The target is an HD-GYP domain-containing protein from Magnetospirillum moscoviense.

Target sequence: MNGTGYPFGWTAERIDTETRILTMCDIFQALCQIRPYRGRLPVDDVVAIMQTMVTAGELDPSIFRVVLANRTELYKIAIREGMEAG

Starting nanobody, numbered sequentially along the chain: QVQLQESGGGLVQPGGSLRLSCAASGRSGYTVTLGWFRQAPGKGREFVASIEYPSGGTDYTDSVKGRFTISRDNAKNTMYLQMNNLKPEDTATYYCARLELIYTGGRYSFYLHWGQGTQVTVSS

Co-folded model of the target and the binder:
């Protein structure tokens, strides 16, 4: 694979990066969309839970910083404006 | 892995007070919310109160507002329900609930954990 001079496939680092981005987005969206008992979590609770995961080494801190910086816009997208039959 | 144990139930006269405790043991995931539900005989399980993690925001069903207070002690991994001015209508089995995000099988999933319940009886 390596050493052929032909750019096939992906490096392990690139694949890991894309996987880390997808994991971050999936967790953010799931936390934004769940209605635990009677309503959604506020965005500040969503990012606070994710911060504990970053501190534990389970989420990428650099990718999470992007989520933090854009949390209000990402939250609006994740909760999908529309009619919710409660 | 996480286990919930309620305590503090009992028999009390109308107007009395009780404090329920829910102690968590074990470790499995990232806590999303904590809550109390209750179930009277012949009825479904109904929401009583919740406390959001980590902000501490609370919510209550209308019939208990002003009388019940949910709280938590993170150092003891314990949630409380202070119940004041108890009424016969509060008679029920009370269950604590913990919603967690858990990594298992290569993915994150939500799990709702329940305690075994503690009986509260309000009678003269």
């Amino acid at each position: 694979m390596n050493g052929t001079g032909y750019p096939f496939g992906w490096t392990a680092e690139r694949i890991d990066t894309e996987t880390r981005i997808l994991t971050m987005c999936d967790i953010f969206q799931a936390l934004c969309q769940i209605r635990p008992y009677r309503g959604r979590l506020p965005v500040d609770d969503v990012v606070a839970i994710m911060q504990t995961m970053v501190t534990a080494g389970e989420l990428d801190p650099s990718i999470f910083r992007v989520v933090l910086a854009n949390r209000t816009e990402l939250y609006k997208i994740a909760i999908r404006e529309g009619m919710e039959a409660g | 892995q996480v286990q919930l144990q309620e305590s503090g139930g009992g028999l009390v006269q109308p107007g009395g007070s009780l404090r329920l405790s829910c102690a968590a043991s074990g470790r499995s995931g990232y806590t999303v919310t904590l809550g109390w539900f209750r179930q009277a005989p012949g009825k479904g399980r109904e929401f009583v109160a919740s406390i959001e993690y980590p902000s501490g925001g609370t919510d209550y069903t209308d019939s208990v507002k002003g009388r019940f207070t949910i709280s938590r002690d993170n150092a003891k991994n314990t949630m409380y329900l202070q119940m004041n001015n108890l009424k016969p209508e509060d008679t029920a089995t009370y269950y604590c609930a913990r919603l967690e995000l858990i990594y298992t099988g290569g993915r994150y999933s939500f799990y709702l954990h329940w305690g075994q319940g503690t009986q509260v009886t309000v009678s003269s």

The structures and binding effects described here may be plausible, but all are computed rather than measured.

## Variant 1: position 110

Once Phe110 to Val is introduced in CDR3, the nanobody becomes a weaker predicted binder. Valine offers less hydrophobic surface, but neither version settles into a reliable pose, so no contact can be blamed.

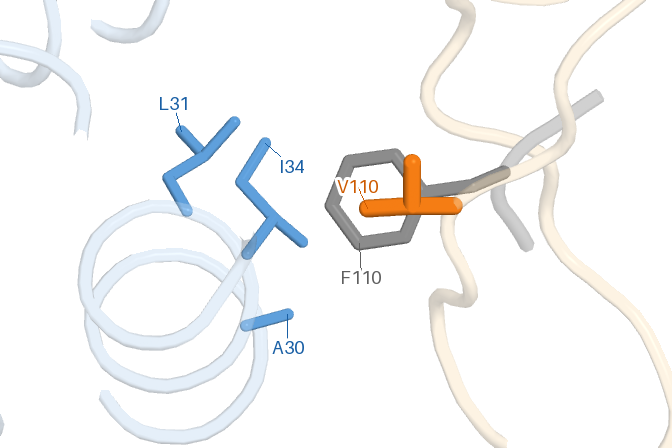
Phe110 to Val near target Ala30, Leu31 and Ile34, with the old side chain gray, the new one orange and the target blue. In every panel, a dashed line is a polar contact in that particular model; the text goes by what most predictions agree on, which may be fewer bonds.

## Variant 2: positions 34 and 59

With Leu34 to Phe in CDR1 and Asp59 to Gly in CDR2, the binder is expected to bind less readily. One change adds bulk and the other removes a charge, but the docking remains too uncertain to explain the loss.

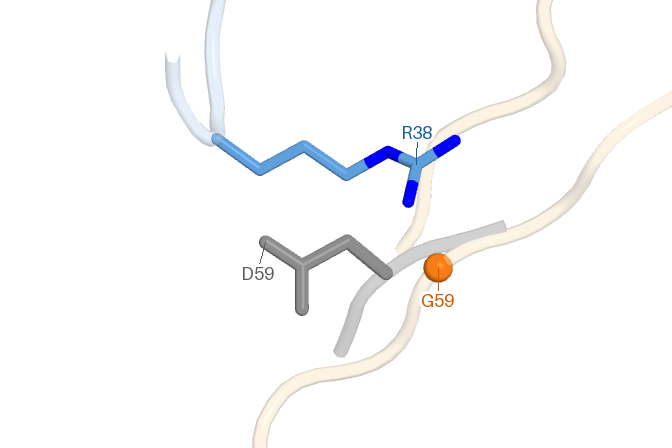
Asp59 to Gly, shown with target Arg38.

## Variant 3: positions 99 and 108

Introducing Leu99 to Arg and Tyr108 to Val lowers predicted affinity. CDR3 gains a positive charge and loses an aromatic ring, again without a dependable pose to interpret.

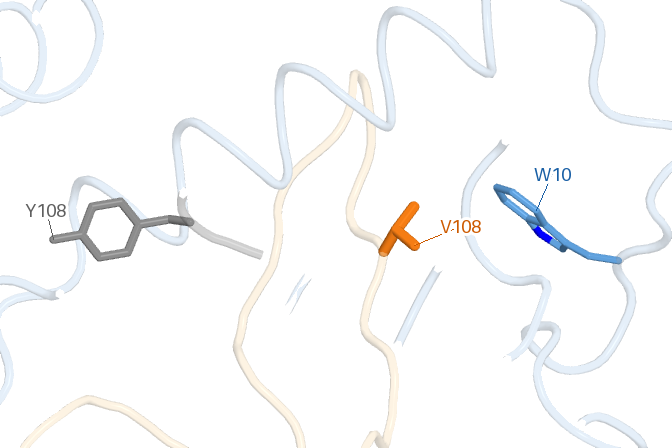
Tyr108 to Val near target Trp10, with the old binder laid onto the new pose.

## Variant 4: position 55

The Ser55 to Val variant is set against the running best, still the starting nanobody, and its modelled binding is inferior. CDR2 gives up a hydroxyl, though any partner for it is unresolved.

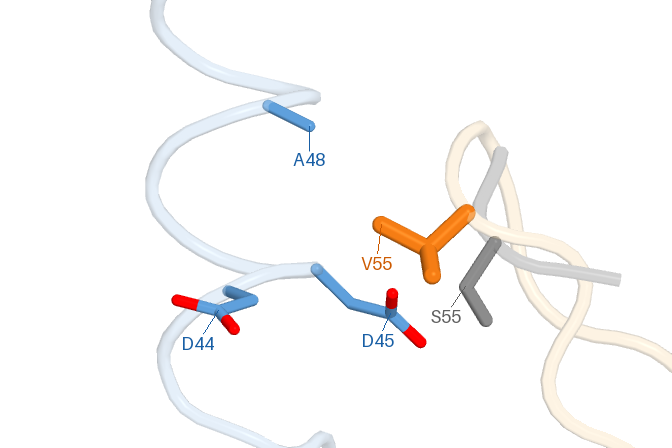
Ser55 to Val beside target Asp44, Asp45 and Ala48.

## Variant 5: positions 35 and 97

Once Gly35 to Ile and Ala97 to Val are introduced, predicted binding weakens. Both put branched side chains in place of very small residues. Crowding is possible, but no trustworthy pose shows it.

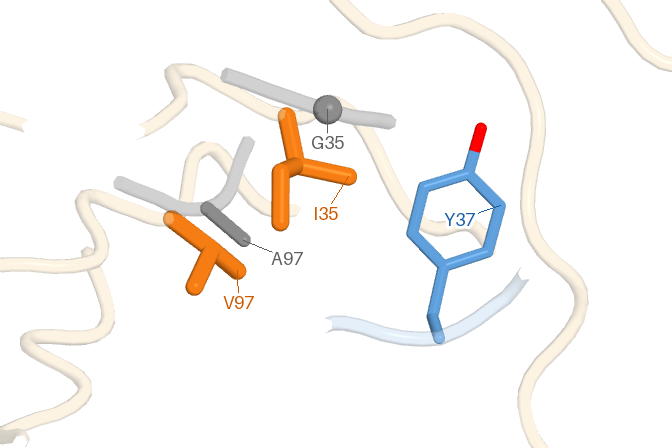
Gly35 to Ile and Ala97 to Val around target Tyr37.

## Variant 6: positions 50 and 108

Carrying Ser50 to Glu and Tyr108 to His, the binder is predicted to bind far more readily. This becomes the running best.

A credible pose now emerges. In CDR2, Glu50 forms a salt bridge with target Arg35 and a hydrogen bond to target Tyr37. In CDR3, His108 rests against Asp26 and Ile27 of a target helix and hydrogen bonds to Asp26, with one bond involving backbone. Both new side chains find polar partners, so neither gets sole credit.

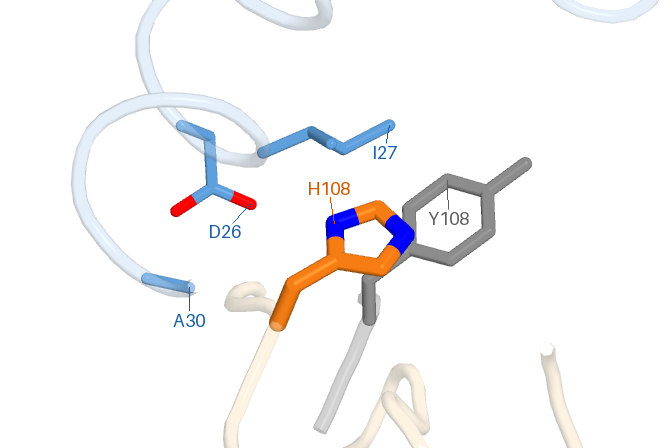
Tyr108 to His with target Asp26, Ile27 and Ala30, the old binder laid onto the new pose.

## Variant 7: positions 52 and 103

Introducing Glu52 to Arg and Tyr103 to Phe raises predicted affinity, and both changes carry forward.

Glu52 paired with target Arg35 but also sat near the like charge of target Asp45. Arg52 turns that repulsion into a salt bridge and lies along target Leu41 and Pro42. Tyr103 only grazed target Asp26, whereas Phe103, without the hydroxyl, nestles against target Thr23, Ile27, Met53 and Glu58. Elsewhere, binder Glu50 loses its bridge to Arg35, while binder Val32 and Thr33 pick up target Ile49 and Tyr37. Either change could drive the gain.

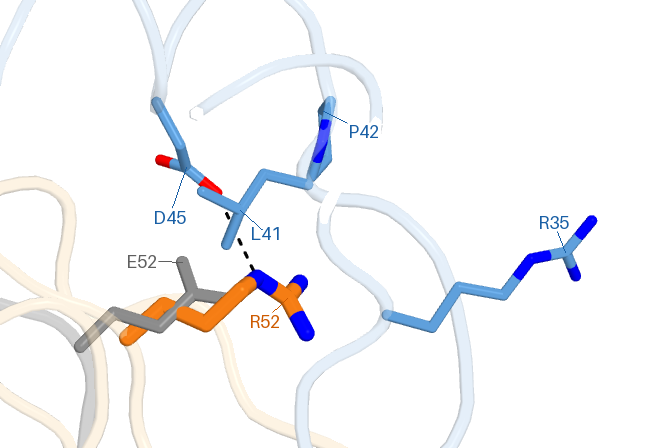
Glu52 to Arg among target Arg35, Leu41, Pro42 and Asp45.

## Variant 8: positions 53 and 112

Set against the running best, the variant with Tyr53 to Thr and Leu112 to Phe is about equal in predicted binding and is not kept.

Binder position 53 hardly reaches the target either way. Phe112 adds target Pro36 to leucine's contact with Tyr37, but binder Thr33 loses its hydrogen bonds to Tyr37, perhaps cancelling the benefit.

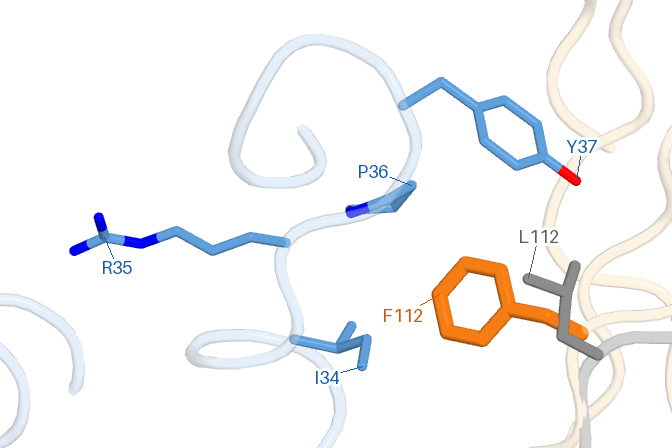
Leu112 to Phe beside target Ile34, Arg35, Pro36 and Tyr37.

## Variant 9: positions 35 and 55

Once Gly35 to Ser and Ser55 to Asp are introduced, the nanobody becomes a weaker binder in the model.

Ser55 hydrogen bonded to target Asp45, while Asp55 holds no stable contact, plausibly because the two acids repel. Ser35 loses glycine's faint contact with target Tyr37, and binder Thr33's hydrogen bonds to that residue go too. Either change may be responsible.

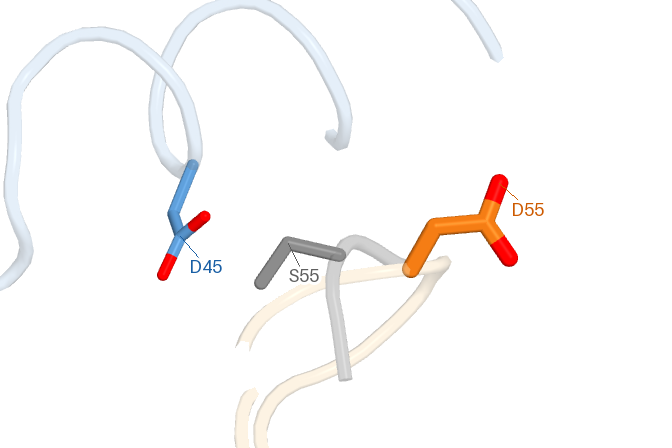
Ser55 to Asp, shown with target Asp45.

## Variant 10: positions 32 and 50

With Val32 to Ile and Glu50 to Ser, the binder is expected to bind much as before, so the running best stands.

Ile32 adds target Leu31 and Ile34 to valine's contacts with Leu41 and Ile49, but binder Thr33 and Leu99 lose hydrogen bonds to target Tyr37. Ser50 leans on Tyr37 as glutamate did, suggesting that the charge is dispensable at this stage.

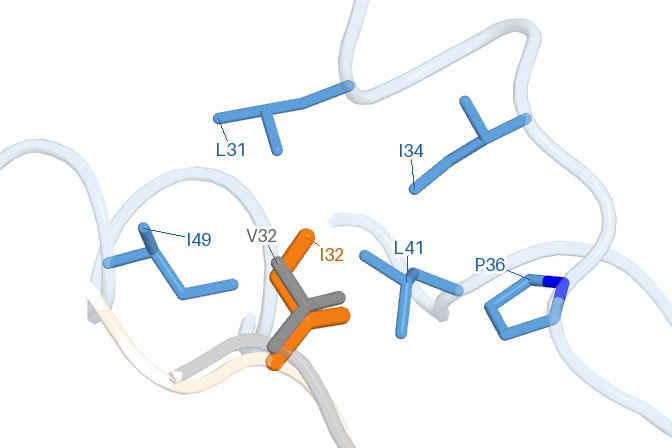
Val32 to Ile among target Leu31, Ile34, Pro36, Leu41 and Ile49.

## Variant 11: positions 52 and 98

Introducing Arg52 to Glu and Arg98 to Tyr lowers computed affinity.

Binder position 98 only brushes target Tyr37 in either form. Glu52, however, gives up contacts with target Leu41 and Pro42 and replaces the Asp45 salt bridge with like charges side by side. That is the likelier cause, although the changes are not tested separately.

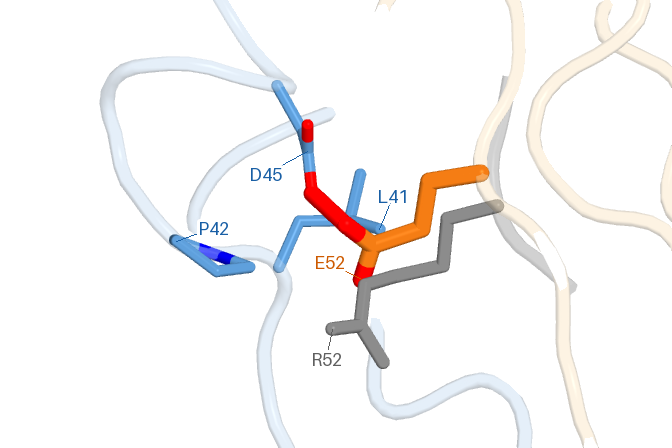
Arg52 to Glu facing target Leu41, Pro42 and Asp45.

## Variant 12: position 32

Val32 to Ile, now alone, is compared with the running best, and its predicted binding is indistinguishable. Valine stays.

Both side chains touch target Leu41 and Ile49, so the extra carbon finds no new partner. Meanwhile, binder Arg52 and Leu101 slip away from target Pro42 and Leu31, respectively.

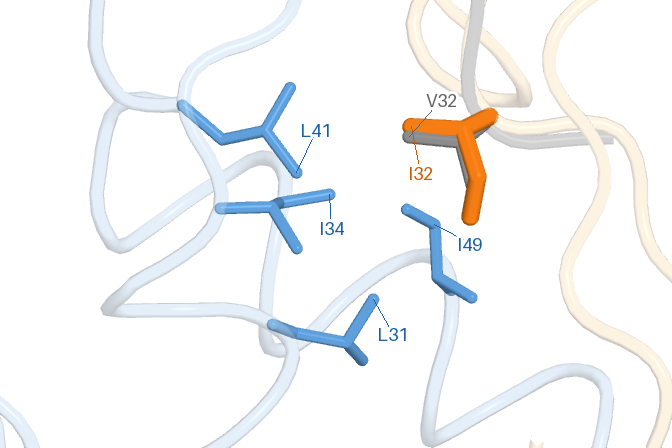
Val32 to Ile with target Leu31, Ile34, Leu41 and Ile49.

## Variant 13: positions 33 and 53

Once Thr33 to Ile and Tyr53 to Phe are introduced, predicted binding is neither tighter nor weaker, and neither is retained.

Ile33 trades threonine's side-chain hydrogen bond to target Tyr37 for packing against Pro36, while the backbone bond survives. The hydroxyl therefore seems optional. Phe53, like tyrosine, merely skims target Asp45 and Ile49.

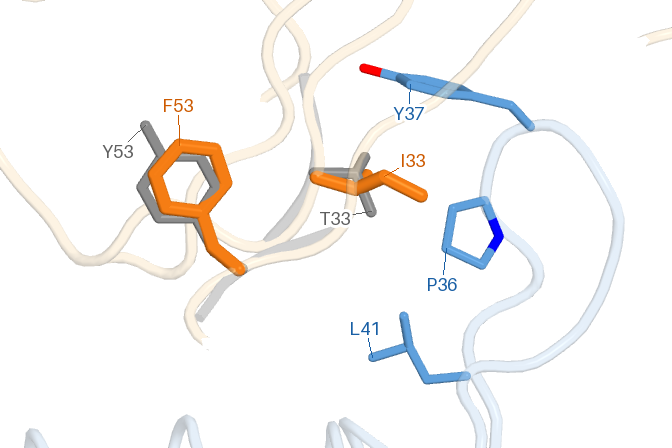
Thr33 to Ile and Tyr53 to Phe, with target Pro36, Tyr37 and Leu41.

## Variant 14: position 99

Given Leu99 to Tyr, the binder is predicted to bind more readily, making this the running best.

Tyr99 preserves leucine's packing against target Ile34 and Pro36 and its backbone hydrogen bond to Tyr37, and now packs against Tyr37 too. Binder Gly35 gains a backbone bond to that residue, while binder Thr33's side-chain bond and Leu112's packing there drop away. The broad ring probably covers this target loop better.

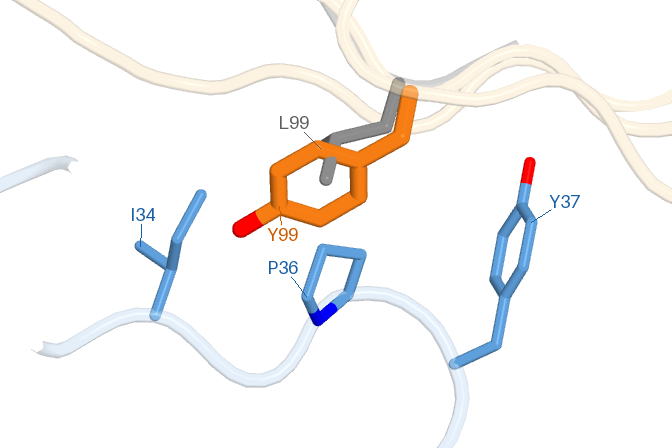
Leu99 to Tyr against target Ile34, Pro36 and Tyr37.

## Variant 15: position 55

Introducing Ser55 to Tyr reduces predicted affinity.

The ring reaches target Ala48 but sacrifices the hydrogen bond to Asp45. Binder Thr33 also lets go of target Pro36 and Tyr37, and new salt bridges from binder Glu50 to target Arg35 and Arg38 evidently do not compensate. Tyrosine may be too bulky here.

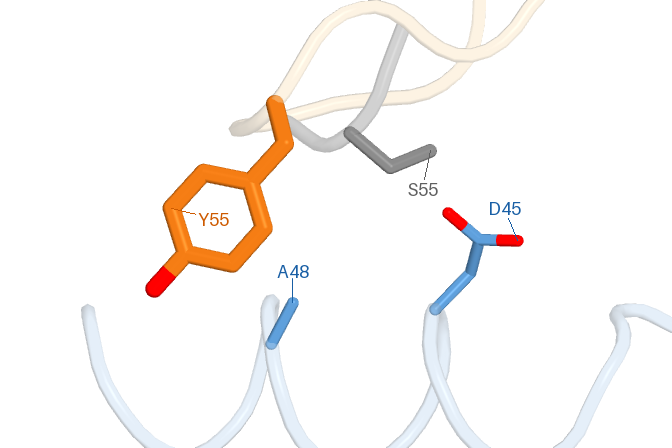
Ser55 to Tyr next to target Asp45 and Ala48.

## Variant 16: positions 97 and 112

The variant with Ala97 to Val and Leu112 to Gln proves much like the running best in modelled binding and is set aside.

Val97 keeps alanine's packing and backbone bond with target Tyr37, and Gln112 stays peripheral. Binder Gly35 loses its backbone bond to Tyr37 at no apparent net cost.

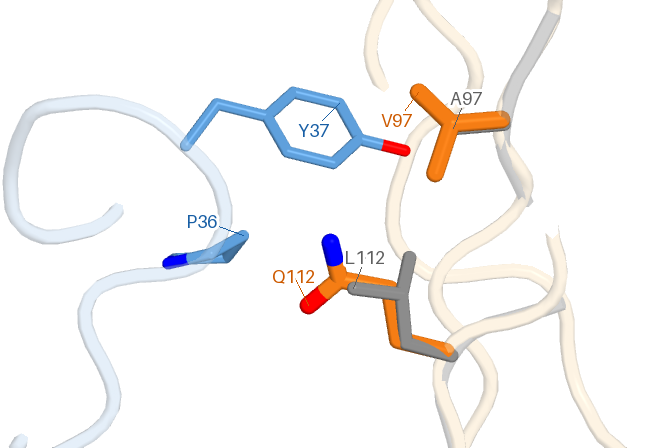
Ala97 to Val and Leu112 to Gln near target Pro36 and Tyr37.

## What this target wants

The overall best is variant 14, combining Ser50 to Glu, Glu52 to Arg, Leu99 to Tyr, Tyr103 to Phe and Tyr108 to His. It has a confidently modelled interface and far better predicted binding than the start.

Final sequence: QVQLQESGGGLVQPGGSLRLSCAASGRSGYTVTLGWFRQAPGKGREFVAEIRYPSGGTDYTDSVKGRFTISRDNAKNTMYLQMNNLKPEDTATYYCARYELIFTGGRHSFYLHWGQGTQVTVSS

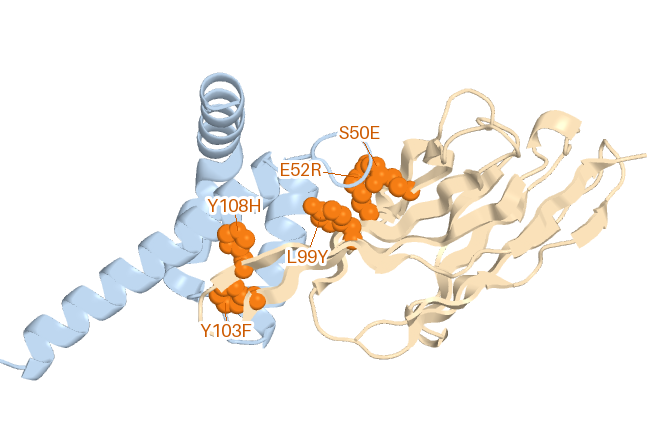
The final complex, with the target pale blue, the binder pale orange and side chains that differ from the start as orange spheres.

The predictions favor surrounding the target's Tyr37 loop. Binder positions 33, 35, 97 and 99 make backbone hydrogen bonds to it, while framework Phe37 and Phe47 pack against it. Tyrosine at 99 is the only improvement traced to a single change.

Along the target's helices, the favored design uses Phe103 against Ile27 and Met53, Phe110 against Ala30, Leu31 and Ile34, and Tyr30 against Thr52 and Met53. Its polar side chains match target charges: His108 with Asp26, Arg52 and the small Ser55 with Asp45, and Asp59 with Arg38.

The predictions argue against acids at binder positions 52 or 55, bulk at 55 and shrinking Phe110. More tentatively, they favor keeping Gly35, whose replacements fared worse but always had a companion change. Binder positions 53 and 112 look tolerant, and enlarging Val32 brings no expected gain.